Minibinder variants against acetolactate synthase 2 small subunit

The target was acetolactate synthase 2 small subunit.

Target sequence: MNQQIQHQLTIKANDTLGTLERILRVVRHRGGHIESMQMQTIENNLLILTLRLTIERDLSMLQNQVAKLEDVISIE

Starting binder sequence: MSEEEERRRRIAIIRTAGILFALSVKEFKKGKSPDEVRKILREALKDLKKEYNLPDEDVKIFLEFIDLMVDVQAE

This is the structural model for those sequences.
């Protein structure tokens, strides 16, 4: 009941299933709760992942850890 | 040929992941328990494996993906 603010993250990454798994593992590790997820594939084997989530801890730590993953190009 | 097959496989992966996640959101909104949602997603994965001709290696990873999806929504 502590998180009241939803955040939207847009993640650009290479479109591999392992990348999706690793992103969700980071979300779980950092205590994120996902309300919705949308995925798009674009040319050049790229994935755009849009997450809406709440998190009790600092969002920036989650963002930084995702940005360091292999195959993640950017996070906003 | 090989490049076309790889592209089809990547599209199938993304569509399968999207269908499973959308289904999980829908079933949680109906009030299903995490265990019930996991069962529903595993059954859907069986159908999607046949529909998209997913190799066993990808199915193994999708089983992990299902557990993660449920875990991040259940709490």
């Amino acid at each position: 009941m502590n998180q009241q603010i939803q955040h939207q993250l847009t993640i650009k990454a290479n479109d591999t299933l392992g990348t999706l798994e690793r992103i969700l593992r980071v979300v779980r590790h950092r205590g994120g709760h996902i309300e919705s997820m949308q995925m798009q594939t674009i040319e050049n084997n790229l994935l755009i992942l849009t997450l809406r989530l709440t998190i009790e801890r600092d969002l920036s730590m989650l963002q930084n850890q995702v940005a360091k993953l292999e195959d993640v190009i950017s996070i906003e | 040929m090989s490049e076309e097959e790889e592209r089809r496989r990547r599209i199938a992966i993304i569509r399968t992941a999207g269908i499973l996640f959308a289904l999980s959101v829908k079933e949680f909104k109906k009030g299903k328990s995490p265990d019930e949602v996991r069962k529903i997603l595993r059954e859907a994965l069986k159908d999607l494996k046949k529909e998209y001709n997913l190799p066993d290696e990808d199915v193994k990873i999708f089983l992990e993906f299902i557990d993660l999806m449920v875990d991040v929504q259940a709490e």

All structures, and all verdicts on whether binding rose, fell or held, were computed rather than measured.

In trial 1, V72N in binder helix 3 was predicted to bind worse than the starting design, which remained the incumbent. Val72 had rested against target Arg28 and Ile34, with backbone hydrogen bonds to His33 and Ile34. The variant could not be placed reliably, so its contacts were unknown, but a polar amide may have suited this partly hydrophobic site poorly.

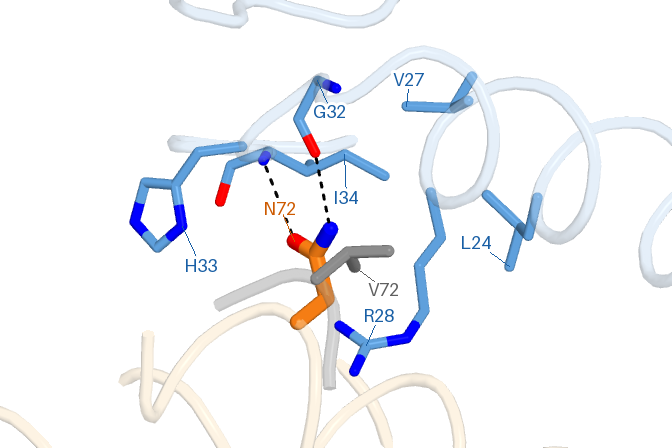
V72N, with the old side chain gray, the new one orange, and target residues including Arg28, His33 and Ile34 blue. Here and below, any dashes link polar atoms that lie close in one sampled model; the text counts only contacts that most of the models share.

Benchmarked against the incumbent, the D58N and E75D variant of trial 2 ranked about equally for predicted binding and was not kept. In helix 3, Asn58 grazed target Leu17 as the aspartate had. At the binder's tail, Asp75 gave up a faint contact with target His33, and binder Val72 lost its backbone hydrogen bond to that histidine, apparently at little cost.

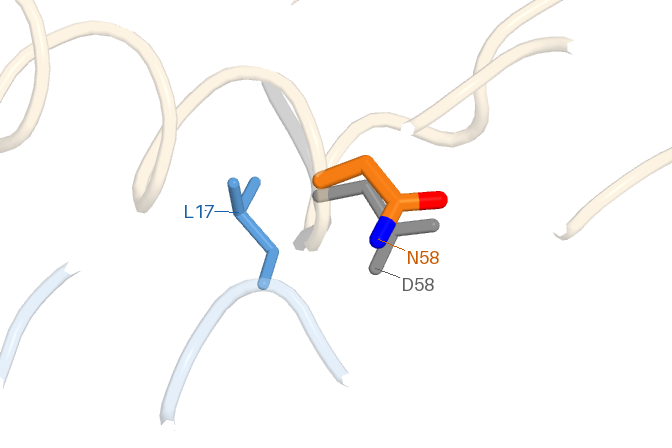
D58N beside target Leu17.

E64R, in trial 3, left the design a stronger predicted binder and was carried forward. Glu64 in helix 3 had formed a salt bridge with target Arg25 while lying near the like charge of Glu21. Arg64 reversed the arrangement, lying against Glu21 and pairing with it while approaching Arg25. The new pairing seemingly outweighed both that repulsion and a lost contact between binder Arg10 and target Asp15.

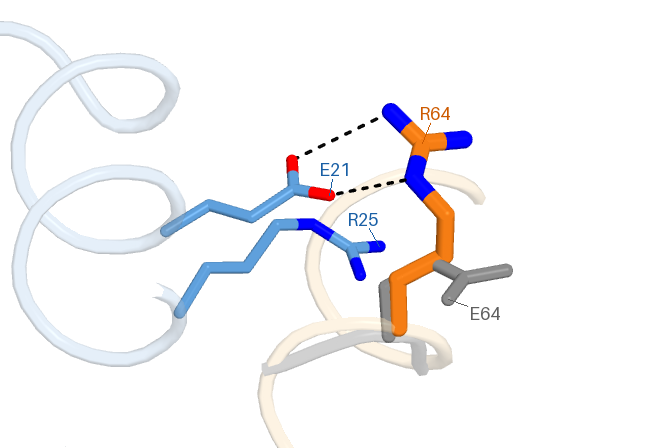
E64R with target Glu21 and Arg25.

Trial 4 evaluated R10Y, which hurt predicted binding and was dropped. Arg10 in helix 1 had touched target Asn45 and hydrogen-bonded to it. Tyr10 contacted target Asp15 and Asn45 without that bond. The contacts did not settle the cause, though a rigid aromatic ring may have fitted this polar site poorly.

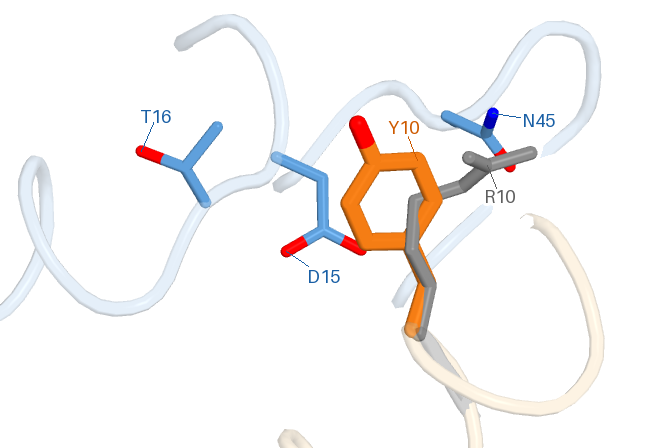
R10Y with target Asp15, Thr16 and Asn45.

In trial 5, the L68A and A74G variant showed a loss in computed affinity and was set aside. Leu68 in helix 3 had reached across target Glu21, Leu24, Arg25 and Arg28, whereas alanine reached only Leu24. Binder position 74 still skimmed target His33, and binder Ala17 lost contact with target Met39. The missing leucine bulk was a likely cause, although glycine could also have loosened the helix end.

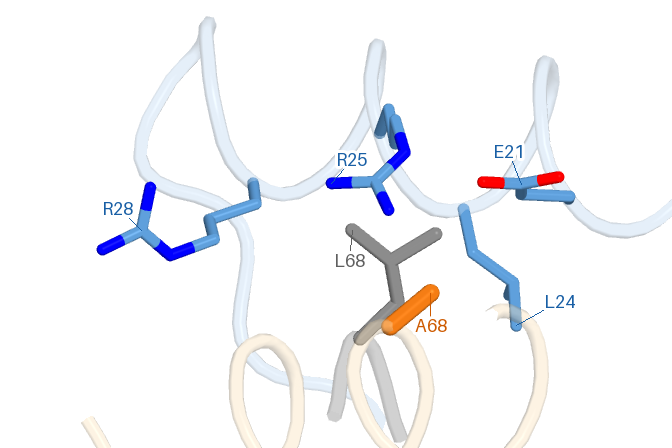
L68A facing target Glu21, Leu24, Arg25 and Arg28.

Trial 6 modelled I13K with E75F, and the pair appeared to impair binding, so neither was kept. Ile13 in helix 1 had sat against target Leu17, which lysine hardly reached. Phe75, like the glutamate, only brushed target His33, and binder Arg64 fitted less closely against target Glu21. Weaker hydrophobic contact at Leu17 was a plausible cause, but the substitutions were not separated.

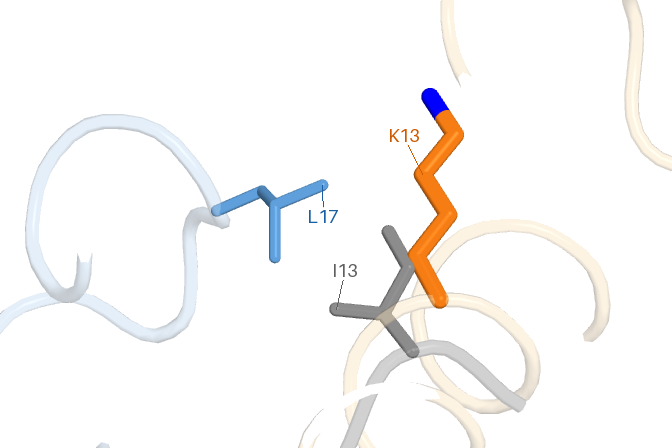
I13K beside target Leu17.

Versus the incumbent, Q73I in trial 7 was predicted to bind about equally well and was not adopted. Near the end of helix 3, a backbone hydrogen bond to target His33 gave way to a glancing contact with target Ile34. Neither interaction seemed decisive.

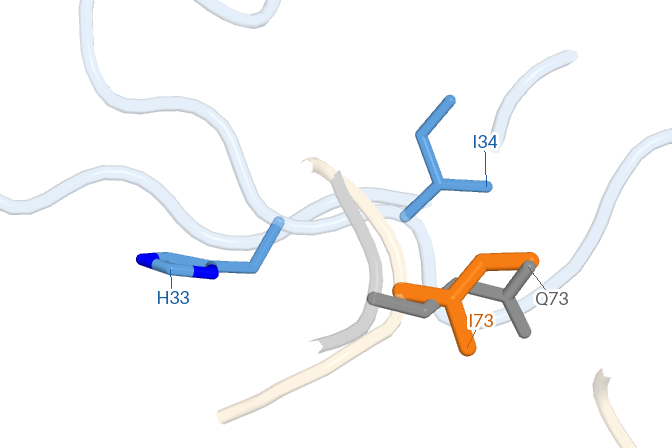
Q73I with target His33 and Ile34.

Set against the incumbent, the F21W and F62I variant of trial 8 ranked lower for predicted binding and was discarded. Trp21 in helix 1 retained the contacts with target Ile34, Ser36 and Met37, but Ile62 in helix 3 lost the phenylalanine's hold on target Leu17. That loss offered the simplest explanation, despite a new hydrogen bond from binder Arg10 to the backbone of target Asp15.

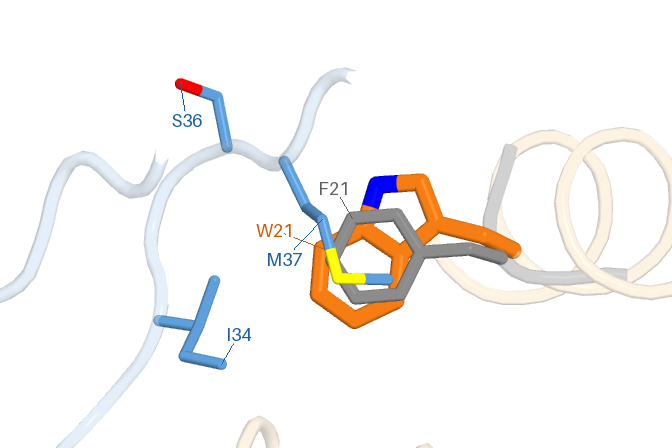
F21W with target Ile34, Ser36 and Met37.

I14V, in trial 9, left the design about as good a predicted binder, and the incumbent stood. In the incumbent's helix 1, Ile14 only skimmed target Leu20, Met39, Thr41 and Leu47, while valine settled against Thr41. A smaller branched side chain appeared sufficient.

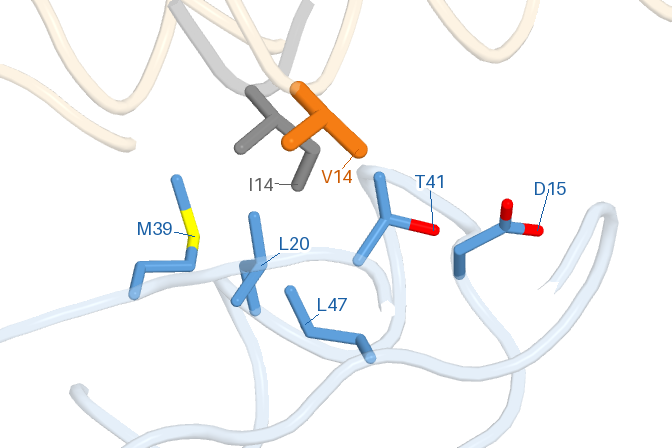
I14V among target Leu20, Met39, Thr41 and Leu47.

Binding was evaluated in trial 10 for L68G, which was predicted to hurt it severely and was rejected. The variant had no dependable bound structure. Glycine removed the side chain that had spanned target Glu21, Leu24, Arg25 and Arg28, and probably destabilized helix 3 too. Together with trial 5, this suggested a need for bulk here.

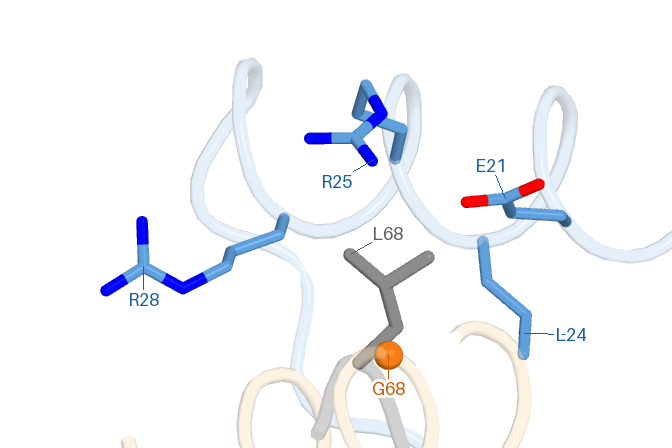
L68G with target Glu21, Leu24, Arg25 and Arg28.

Variant F21T, assessed in trial 11, showed essentially no change in computed affinity and was not retained. Phe21 had covered target Ile34, Ser36 and Met37, whereas threonine met Met37 and Met39. Binder Met69 and Gln73 gained contacts with target Met37 and Ile34 respectively, perhaps compensating for the ring.

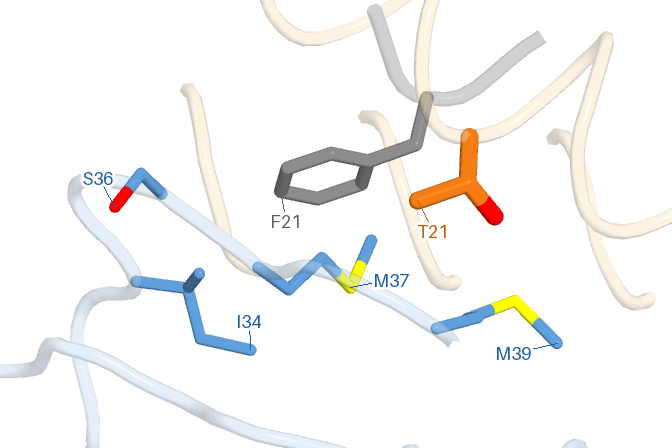
F21T with target Ile34, Ser36, Met37 and Met39.

Trial 12 modelled G18N with E75N, which appeared to enhance binding, and both entered the incumbent. Gly18 in helix 1 had scarcely reached target Met39; asparagine lay against it and hydrogen-bonded to its backbone. Asn75 replaced a faint touch on target His33 with closer contact to Gly32 and His33 and a hydrogen bond to the Gly32 backbone. Binder Ile14 also closed on target Met39. Amide side chains pair well with exposed backbone, and either substitution could have contributed.

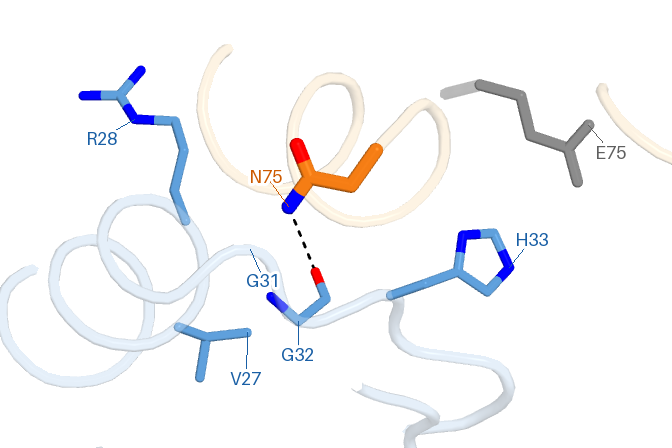
E75N near target Gly31, Gly32 and His33, with the old binder overlaid on the new pose.

Versus that incumbent, F65I in trial 13 was predicted to bind far better and was carried forward. Phe65, midway along helix 3, had contacted target Leu20, Leu24 and Met37, whereas isoleucine engaged Leu17, Leu20 and Glu21. Binder Ile14 gained contact with target Gln40, while binder Asn75 lost contact with target His33. The compact aliphatic side chain may have seated better against the target helix than the ring had.

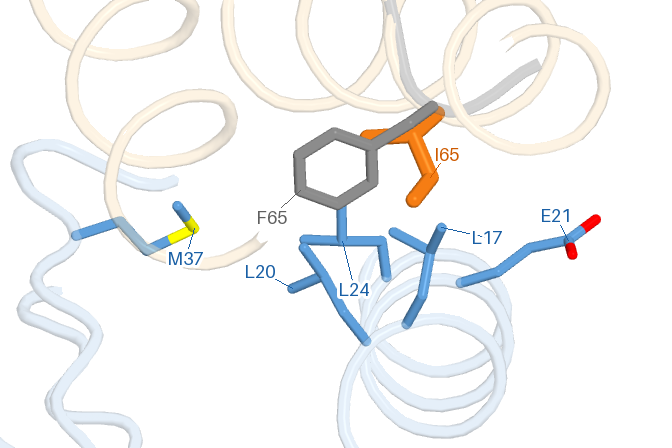
F65I among target Leu17, Leu20, Glu21, Leu24 and Met37.

Compared with the new incumbent, the I13N and I14V variant of trial 14 ranked about level for predicted binding and was not kept. Asn13 held on to target Leu17 but lost Thr16, and Val14 preserved the contacts with target Met39, Gln40 and Thr41. Binder Arg10 gained a salt bridge to target Asp15, which may have offset the reduced hydrophobic surface.

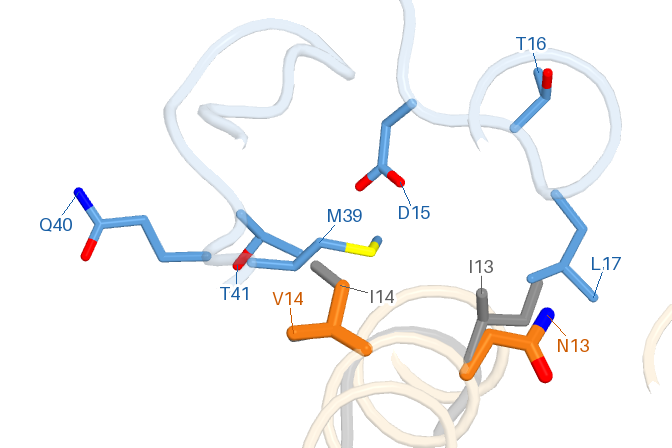
I13N and I14V with target Thr16, Leu17, Met39, Gln40 and Thr41.

I61R, in trial 15, left predicted binding about as strong, so the incumbent stayed. Ile61 in helix 3 had touched target Leu17 and Glu21. Arginine lay along target Leu17 and Gly18 and formed a salt bridge with Glu21, but also approached target Arg22. Attraction and repulsion may have roughly cancelled.

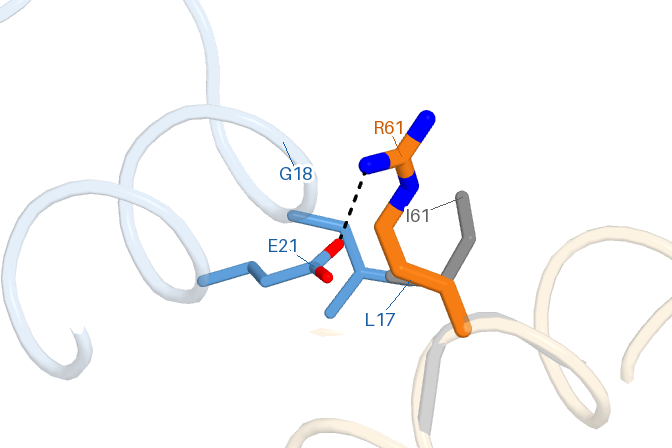
I61R with target Leu17, Gly18 and Glu21.

Trial 16 evaluated I14T, which neither helped nor hurt predicted binding appreciably and was not adopted. Threonine kept the contacts with target Met39 and Gln40 and exchanged packing against Thr41 for a hydrogen bond. Binder Arg10 paired with target Asp15 and reached Thr41. A branched shape seemed adequate at position 14, even with a hydroxyl.

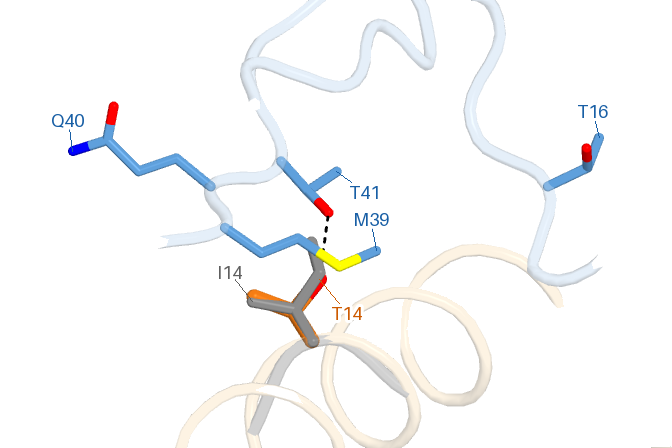
I14T with target Thr16, Met39, Gln40 and Thr41.

In trial 17, variant N75L gave no real change in computed affinity, and Asn75 stayed. Leucine lost the hydrogen bond to the backbone of target Gly32 and found no lasting contact. That bond therefore looked dispensable, pointing indirectly to G18N as the more useful substitution in trial 12.

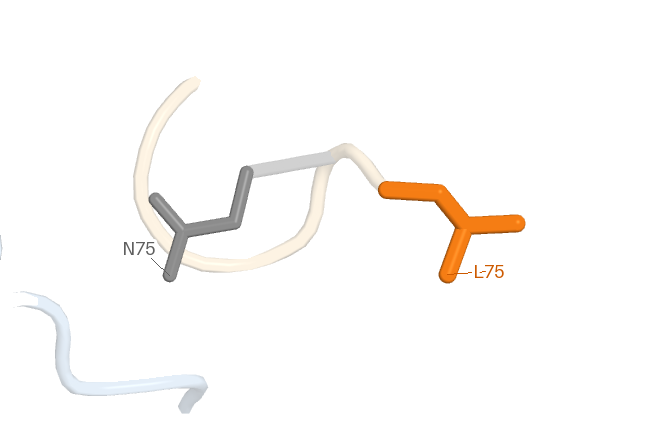
N75L, with the old binder overlaid on the new pose and no target residue near enough to draw.

Trial 18 modelled R10I, which appeared to leave binding largely unaffected and was not kept. Isoleucine still touched target Asn45 but lacked the arginine's hydrogen bond. Loss of that bond alone was thus unlikely to explain the tyrosine result in trial 4.

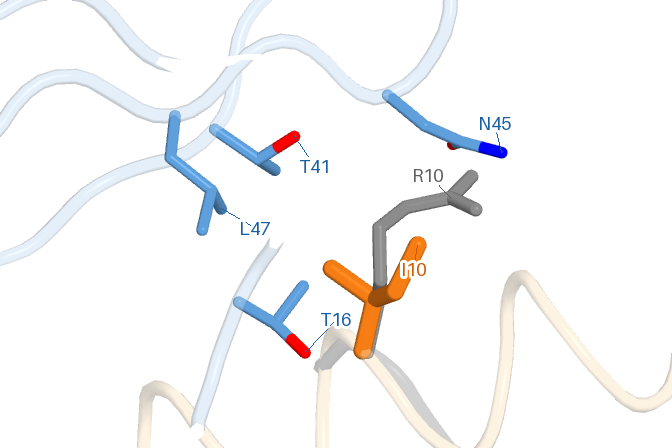
R10I with target Thr16, Thr41, Asn45 and Leu47.

Versus the incumbent, F21W alone in trial 19 was predicted to bind about equally well and was not adopted. Tryptophan covered target Ile34, Ser36 and Met37 as phenylalanine had, while binder Ile14 lost contact with target Thr41. This implicated F62I in the decline of trial 8, although the incumbent had since changed.

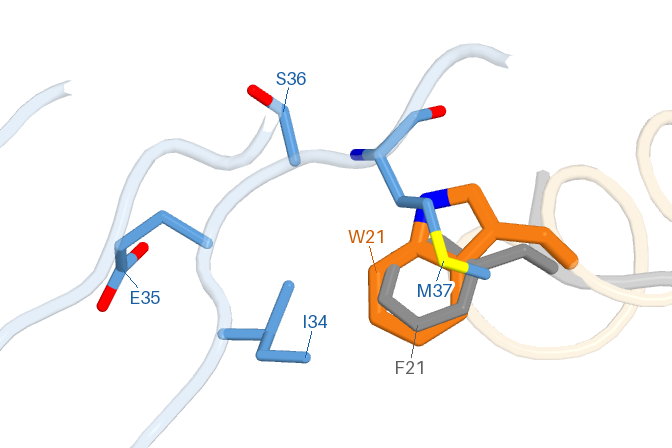
F21W with target Ile34, Glu35, Ser36 and Met37.

The best design overall came from trial 13. It carried G18N, E64R, F65I and E75N, had a confidently modelled interface, and was predicted to bind far better than the start.

Final binder sequence: MSEEEERRRRIAIIRTANILFALSVKEFKKGKSPDEVRKILREALKDLKKEYNLPDEDVKIFLRIIDLMVDVQAN

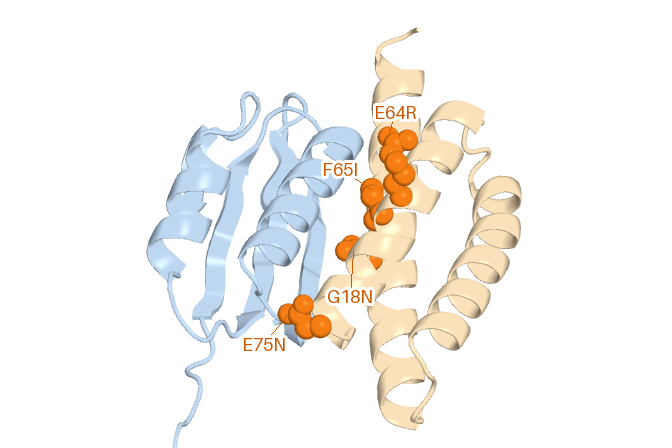
The final complex, with the target pale blue, the binder pale orange, and side chains that differ from the start as orange spheres.

The predictions favored a hydrophobic face on binder helix 3 against the target helix running from Leu17 to Arg28. That meant isoleucine over phenylalanine at binder position 65, the bulk of leucine at 68, valine over asparagine at 72, and probably phenylalanine at 62. Beside this face, they favored arginine at 64, paired with target Glu21. On binder helix 1, they appeared to favor asparagine at 18, bonded to the backbone of target Met39, and a residue at 13 that stayed against target Leu17, though neither position was varied alone.

Binder positions 14, 21, 61, 73 and 75 each tolerated at least one single substitution with little predicted effect. The changes to avoid, by these predictions, were shrinking Leu68, placing asparagine at 72 or tyrosine at 10, and, less certainly, giving up contact with target Leu17 from binder position 13 or 62.